Mutating an antibody Fv against a Eubacteriales transcriptional repressor

The target is a transcriptional repressor from Eubacteriales, or possibly one domain of it: MQRQTPQRRAILSVVSAASSPLTAEQVYGAVTEAFPHLALTTVYRGLDAYVDAGLVRRSIYDDGVARYEIAAEHRHFLTCTRCKKSVPLSVCPFEQLEEQLVRETGFQISGHKMEFFGLCPDCAERNEREG

The starting Fv, numbered sequentially along each chain, is: VH: QVQLVQSGAEVKKPGASVKVSCKASGYTFTDYDYSWVRQAPGQGLEWMGVISYGGSTNYAQKLQGRVTMTTDTSTSTAYMELRSLRSDDTAVYYCARDIVKIFSVWGQGTTVTVSS VL: DIQMTQSPSSLSASVGDRVTITCRASEDIYVPVSWYQQKPGKAPKLLIYADEFRLTGVPSRFSGSGSGTDFTLTISSLQPEDFATYYCQQIKGNGTFGQGTKLEIK

Modelled complex:
Amino acid sequence: MQRQTPQRRAILSVVSAASSPLTAEQVYGAVTEAFPHLALTTVYRGLDAYVDAGLVRRSIYDDGVARYEIAAEHRHFLTCTRCKKSVPLSVCPFEQLEEQLVRETGFQISGHKMEFFGLCPDCAERNEREG
Amino acid sequence: QVQLVQSGAEVKKPGASVKVSCKASGYTFTDYDYSWVRQAPGQGLEWMGVISYGGSTNYAQKLQGRVTMTTDTSTSTAYMELRSLRSDDTAVYYCARDIVKIFSVWGQGTTVTVSS
Amino acid sequence: DIQMTQSPSSLSASVGDRVTITCRASEDIYVPVSWYQQKPGKAPKLLIYADEFRLTGVPSRFSGSGSGTDFTLTISSLQPEDFATYYCQQIKGNGTFGQGTKLEIK
């Protein structure tokens, strides 16, 4: 296993601490609180390394900007298409379905992918007033 | 110089509202979120909520319905309004610059006293 | 709602002592914990982010660690300026603080 630098651990810790997927610039802003001379390219390389290792998931949002989250966490996010706020779902909506599929098929299910997009209440209210 | 400067102390009666301002300088206002934290006399820190750039908010459950957080990007100012004040809302109210719950820059605090 | 419980509530110690302050989460959390120092009449100061990362300017005598639901702040050799109240904060979700630990001169 490759030795992890303090900068690499900080990048992973920031992604792990986030309540929603982060852009590389958000990760950079957070990590530079402890490592003020860290280059943005170092953050991209660290995130890329974690994606390649399967520890972090990269997703491209409708604004064309990549966001990063812990791959191993079994969480689904509802993302506002306007303000880009992400809210985690308190329950995986597929848990009952997966249990049923295991019962019916005998498969050992190791995961699934699902993301939700829409307008948060604040942005929906703002659209009604502006629109 | 990076700083957050809050509005001055307030004395209010029960049932009133208070709105505290938090003006940022020395950095790009819209690169950060703004959290509010209060501290009653002799008590610990209580996180109240956060407002993100673009206006989305997340409030502490016990304050839902009584608190509103806003920003004005043209003046680089965050605001927190607390309504229906009670005596146990007496506290020092802080704003903090927030990125992934890194509160590295704090305002000086605003004392709000609620008394009959 | 994840509650953070600090222990001890207060602690008396002498300059040069090693002290450990503990913070426990009410639920199993994977996200690390941050630590703040607060002196009377001042805003809190962030010392340690995400268990182990000292902010710029924080002395190396401050260190943190954590696993599962138990998180610690250690001051390896107390200095006169370290007598203050210390707070932990879980940083996943809503940013809930512990109740605080007051560190006093013996």

Every structure and effect here comes from comparing computed models, and none is measured.

Problem: In the first round, do heavy Y32E, heavy I99V and light V31F leave predicted binding intact?

Solution: No, they are predicted to impair it. Heavy I99, in CDR-H3, rests against target Q26, G29 and A30, while the other two positions have no stable contact. The variant cannot be placed reliably on the target. Shortening the isoleucine may cost packing, but the new charge or the bulky ring could also be responsible.

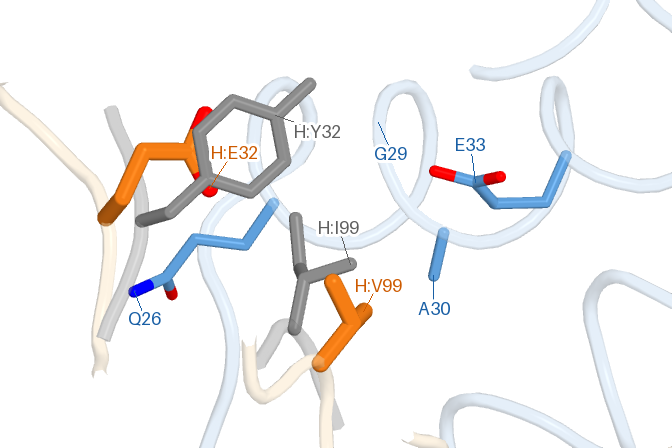
Heavy I99V and Y32E are shown with target Q26, G29, A30 and E33, with old side chains gray, new ones orange and target residues blue. These views use one predicted model apiece and draw its polar contacts as dashes; the text goes by what most predictions agree on, which may be fewer bonds.

Problem: Is the light L55K variant expected to bind less or more avidly than the starting design?

Solution: Less avidly, by prediction. Light L55, in CDR-L2, only grazes target E33. A lysine might seem a natural partner for that glutamate, but the model finds no convincing arrangement. E33 already pairs with heavy R97, so a second positive charge may have little to offer.

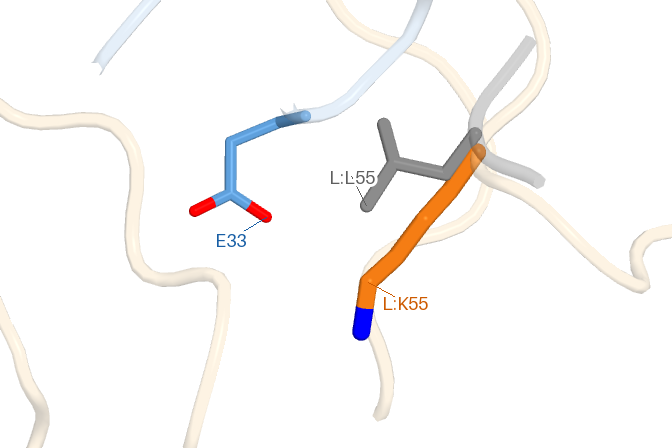
Light L55K is shown with target E33.

Problem: Would light F53I help or hurt the modelled interaction?

Solution: Hurt. Light F53, in CDR-L2, lies against R9 and A10 on a target helix, and with isoleucine the docking becomes uncertain. Both side chains are hydrophobic, which suggests that the size and flat shape of the ring matter.

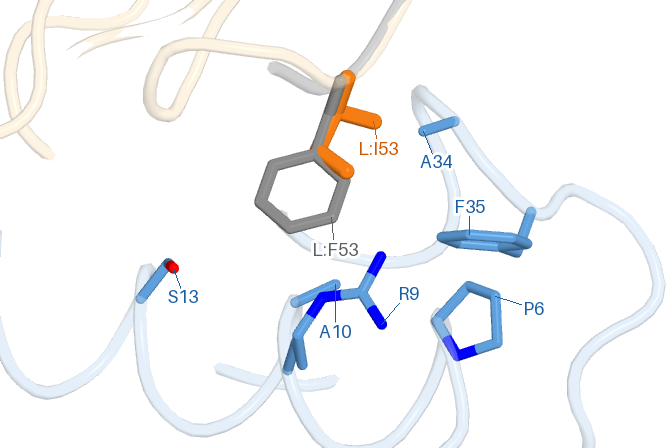
Light F53I is shown among target P6, R9, A10 and F35.

Problem: Would heavy R97Y, heavy I102L and light Y49S likely compromise the binder's hold on the target?

Solution: Yes, the predicted hold weakens. In CDR-H3, heavy R97 forms a salt bridge with target E33, and heavy I102 sits against target A30 and E33. Light Y49, a framework residue, brushes target V14 and A17. The variant has no dependable pose. Tyrosine cannot keep the salt bridge, but this round does not separate that loss from the other changes.

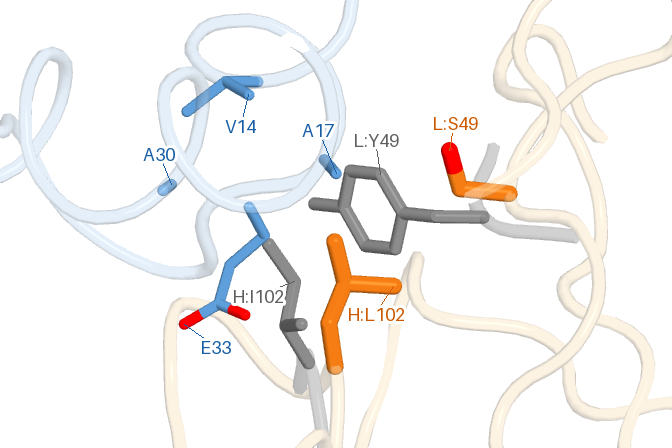
Heavy I102L and light Y49S are shown with target V14, A17, A30 and E33.

Problem: Does light Y49V alone leave predicted binding intact?

Solution: No, it impairs binding in the model and leaves the placement of the Fv in doubt. Although the tyrosine only skims target V14 and A17, it may fill space or support nearby loops in a way that the smaller valine cannot.

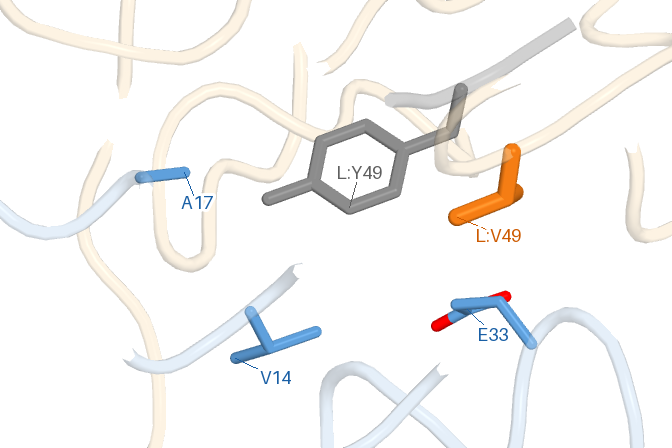
Light Y49V is shown with target V14, A17 and E33.

Problem: Does the light L55M variant bind less or more avidly in the model than the best design so far, still the starting one?

Solution: Less avidly, according to the prediction, and no clear complex emerges. The faint contact of light L55 with target E33 does not explain this. Methionine and lysine are both long and flexible, so a compact, branched side chain may suit the position better.

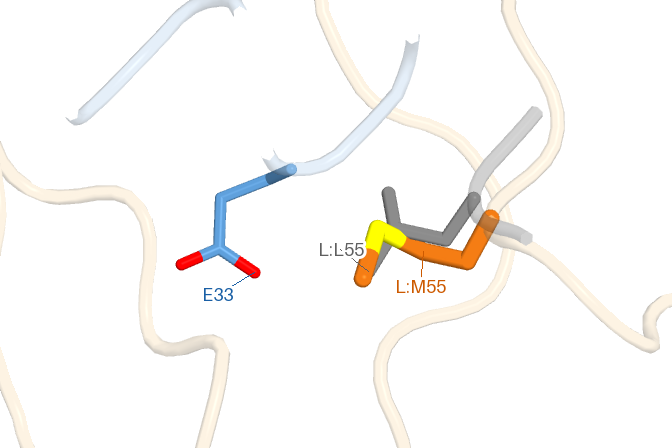
Light L55M is shown with target E33.

Problem: Would heavy V100A help or hurt the modelled interaction?

Solution: Help, and by a large margin. Heavy V100, in CDR-H3, contacts target V14, A17, A18 and L22. Alanine keeps the first three, and the pose shifts. Heavy D31 gains a backbone hydrogen bond to target Q26, and heavy K101 gains hydrogen bonds to target S19 and the backbone of target A17. Light K92 loses its salt bridge to target E73. The smaller side chain probably lets the loop settle where its neighbors can form these new bonds. Heavy V100A is carried forward.

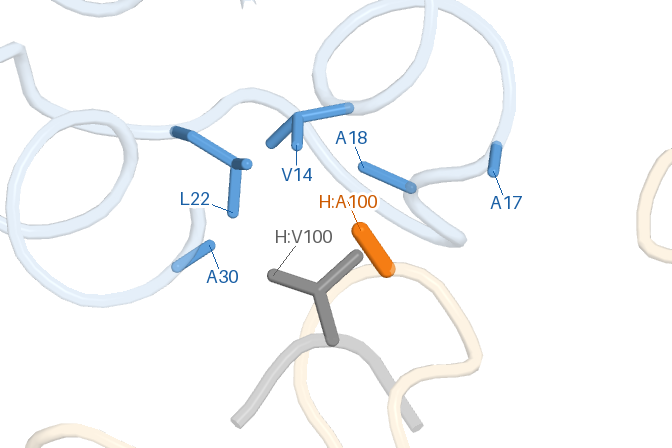
Heavy V100A is shown with target V14, A17, A18, L22 and A30.

Problem: Would adding heavy S52E likely compromise the hold on the target?

Solution: Yes, and the predicted loss is large. Heavy S52, in CDR-H2, has no lasting target contact, and the variant has no trustworthy pose, so contacts give no explanation. There may be too little room for a longer, charged side chain.

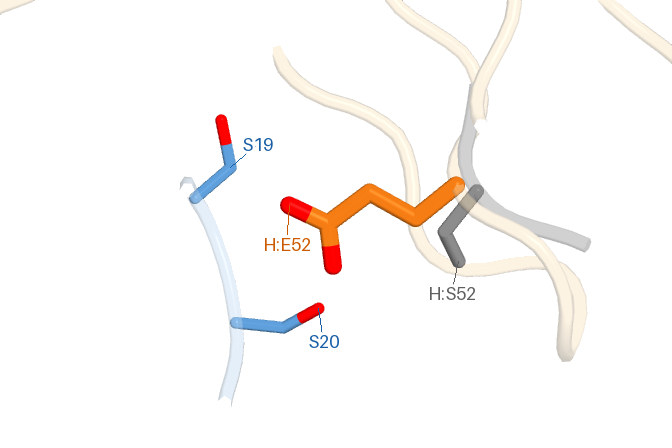
Heavy S52E is shown with target S19 and S20.

Problem: Do heavy D31N, heavy D33F and light F53L leave predicted binding intact?

Solution: No, they are expected to impair it severely. In CDR-H1, heavy D31 makes its backbone hydrogen bond to target Q26, and heavy D33 just reaches target S19. Light F53 now covers target F35 as well as R9 and A10. After the mutations, the model cannot settle on a placement. Losing the ring fits the F53I result, though either heavy mutation may contribute.

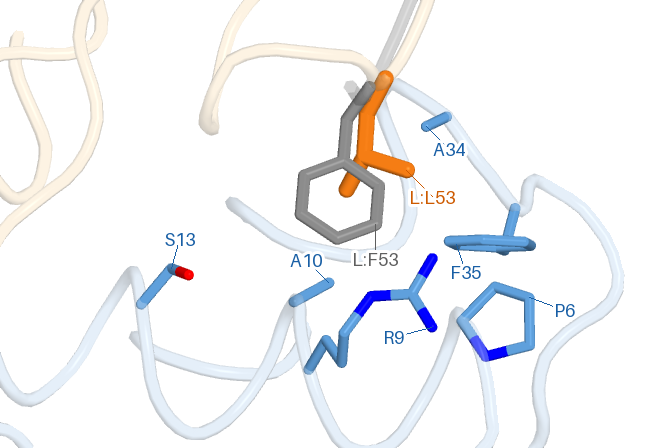
Light F53L is shown among target P6, R9, A10 and F35.

Problem: With heavy Y53S, A100L and S104T, is the Fv expected to bind less or more avidly than the best design so far?

Solution: Far less avidly, by prediction, with no reliable docking. Beforehand, heavy Y53 in CDR-H2 grazes target Q26 and R67, heavy A100 nestles against target V14, A17 and A18, and heavy S104 hydrogen-bonds to target E33. Since alanine outperforms valine at heavy 100, leucine is plausibly too large, but its effect is not isolated.

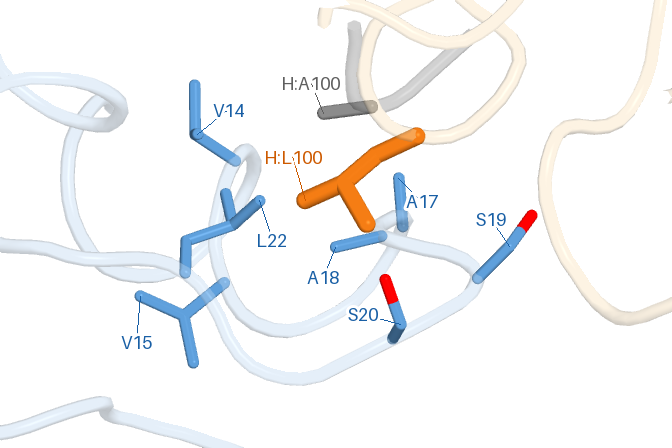
Heavy A100L is shown with target V14, A17, A18 and L22.

Problem: Would heavy I99L, light F53Y and light R54A help or hurt the modelled interaction?

Solution: Hurt. Leucine at heavy 99 keeps target Q26 and A30 but loses L22, which isoleucine reaches in the best design so far. Light Y53 adds hydrogen bonds to the backbone of target P6 and A10 and lies against P6, A10 and F35, but no longer against R9. Light 54 brushes target A34 either way. The new hydrogen bonds apparently fail to offset the other changes.

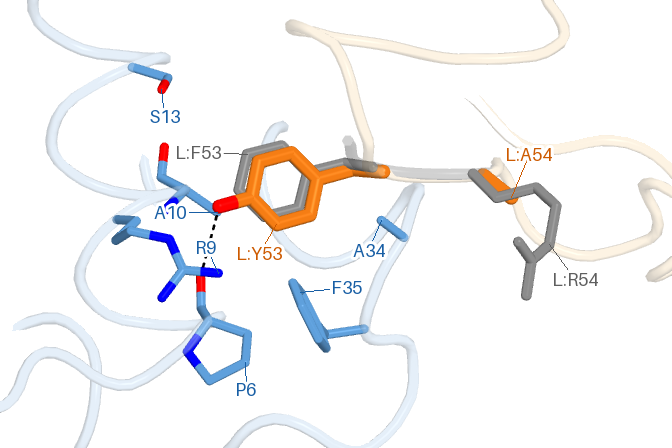
Light F53Y and R54A are shown with target P6, R9, A10, A34 and F35.

Problem: Would heavy D31E, heavy R97Y and light E52Q likely compromise the hold on the target?

Solution: Yes, the computed hold is far weaker. Two salt bridges disappear, heavy R97 to target E33 and light E52 to target R9, and neither replacement finds a steady partner. The Fv adopts a different pose, in which heavy E31 lacks the bond to target Q26 and only skims target R8 and R45. Removing both charge pairs is a likely cause, although neither is tested alone.

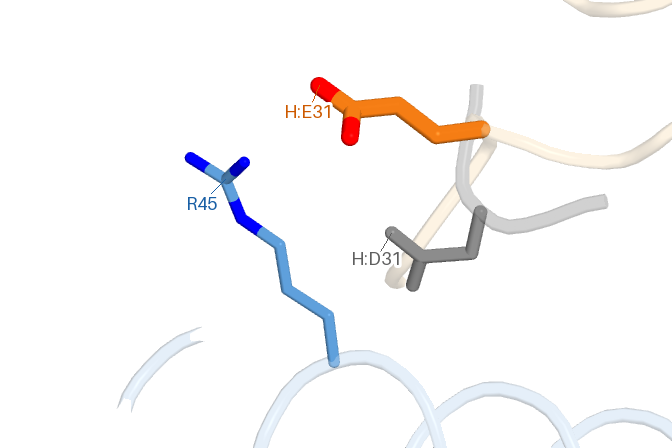
Heavy D31E is shown with target R45.

Problem: Does light I91A leave predicted binding intact?

Solution: No, predicted binding falls sharply. Light I91, in CDR-L3, presses on target A17, and with alanine the complex is poorly defined. A17 offers only a methyl group, so the binder probably needs the reach of isoleucine to meet it from here.

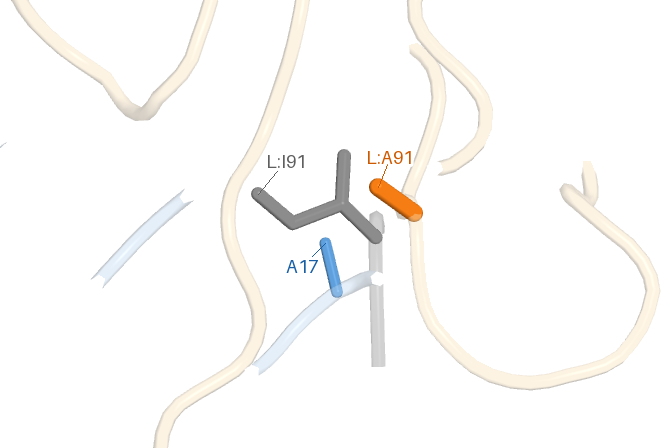
Light I91A is shown with target A17.

Problem: Is a variant with heavy F103L, light P32L and light L55I expected to bind less or more avidly than the best design so far?

Solution: More avidly, the model predicts. In CDR-L1, light P32 has no stable contact, whereas leucine reaches target S16. Light 55 leans on target E33 both before and after, and heavy 103 has no steady target contact in either form. The added packing is a plausible source of the gain, but the credit cannot be divided. All three mutations are carried forward.

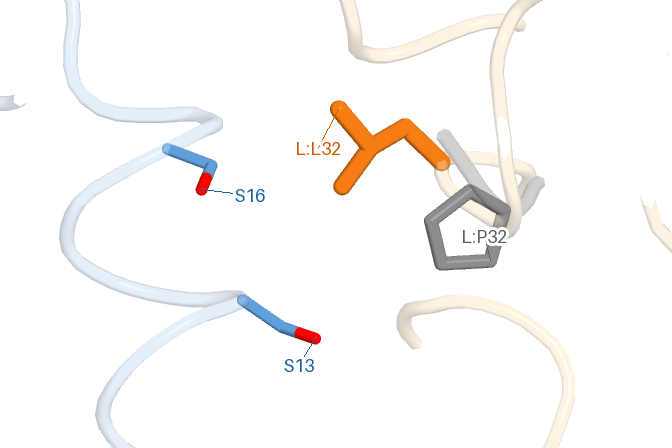
Light P32L is shown with target S13 and S16.

Problem: Would light L32I help or hurt the modelled interaction?

Solution: Neither, really. Isoleucine touches target S16 more lightly than leucine does, yet the prediction is about the same, suggesting that snug packing there is not essential. Leucine stays.

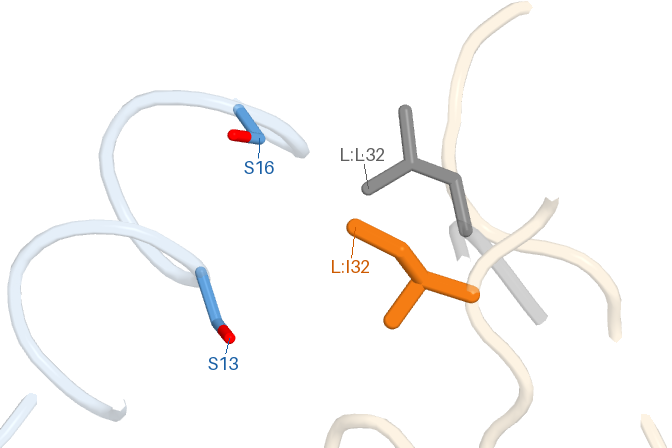
Light L32I is shown with target S13 and S16.

The best design overall carries heavy V100A and F103L with light P32L and L55I, and is predicted to bind far better than the start, through a confidently modelled interface: VH: QVQLVQSGAEVKKPGASVKVSCKASGYTFTDYDYSWVRQAPGQGLEWMGVISYGGSTNYAQKLQGRVTMTTDTSTSTAYMELRSLRSDDTAVYYCARDIAKILSVWGQGTTVTVSS VL: DIQMTQSPSSLSASVGDRVTITCRASEDIYVLVSWYQQKPGKAPKLLIYADEFRITGVPSRFSGSGSGTDFTLTISSLQPEDFATYYCQQIKGNGTFGQGTKLEIK

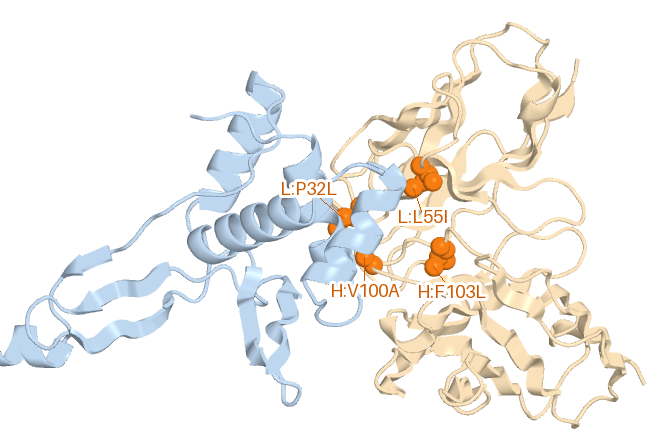
The whole final complex is shown with the target pale blue, the binder pale orange and the side chains that differ from the start as orange spheres.

What does this target want from a binder? The predictions favor closely sized hydrophobic side chains against its small, nonpolar residues. The clearest preference is for alanine over valine at heavy 100, facing target V14, A17 and A18. Nearby, bulk is preferred, with isoleucine at light 91 on target A17 and tyrosine at light 49 on target V14. Heavy I99 and I102 cover the helix around target A30, and the ring of light F53 spans target P6, R9, A10 and F35. At light 32, near target S16, leucine and isoleucine serve about equally.

The favored design also pairs light E52 with target R9 and heavy R97 with target E33. That glutamate takes hydrogen bonds from heavy S104 and, through its backbone, from light T56, with the branched light I55 alongside. Heavy D31 and K101 add hydrogen bonds to target Q26 and A17, respectively.

The predictions argue against shrinking light 49 or 91, replacing the ring at light 53 with an aliphatic side chain, putting lysine or methionine at light 55, or putting glutamate at heavy 52. On the less direct evidence of combined mutations, they also favor keeping isoleucine at heavy 99 and preserving both salt bridges.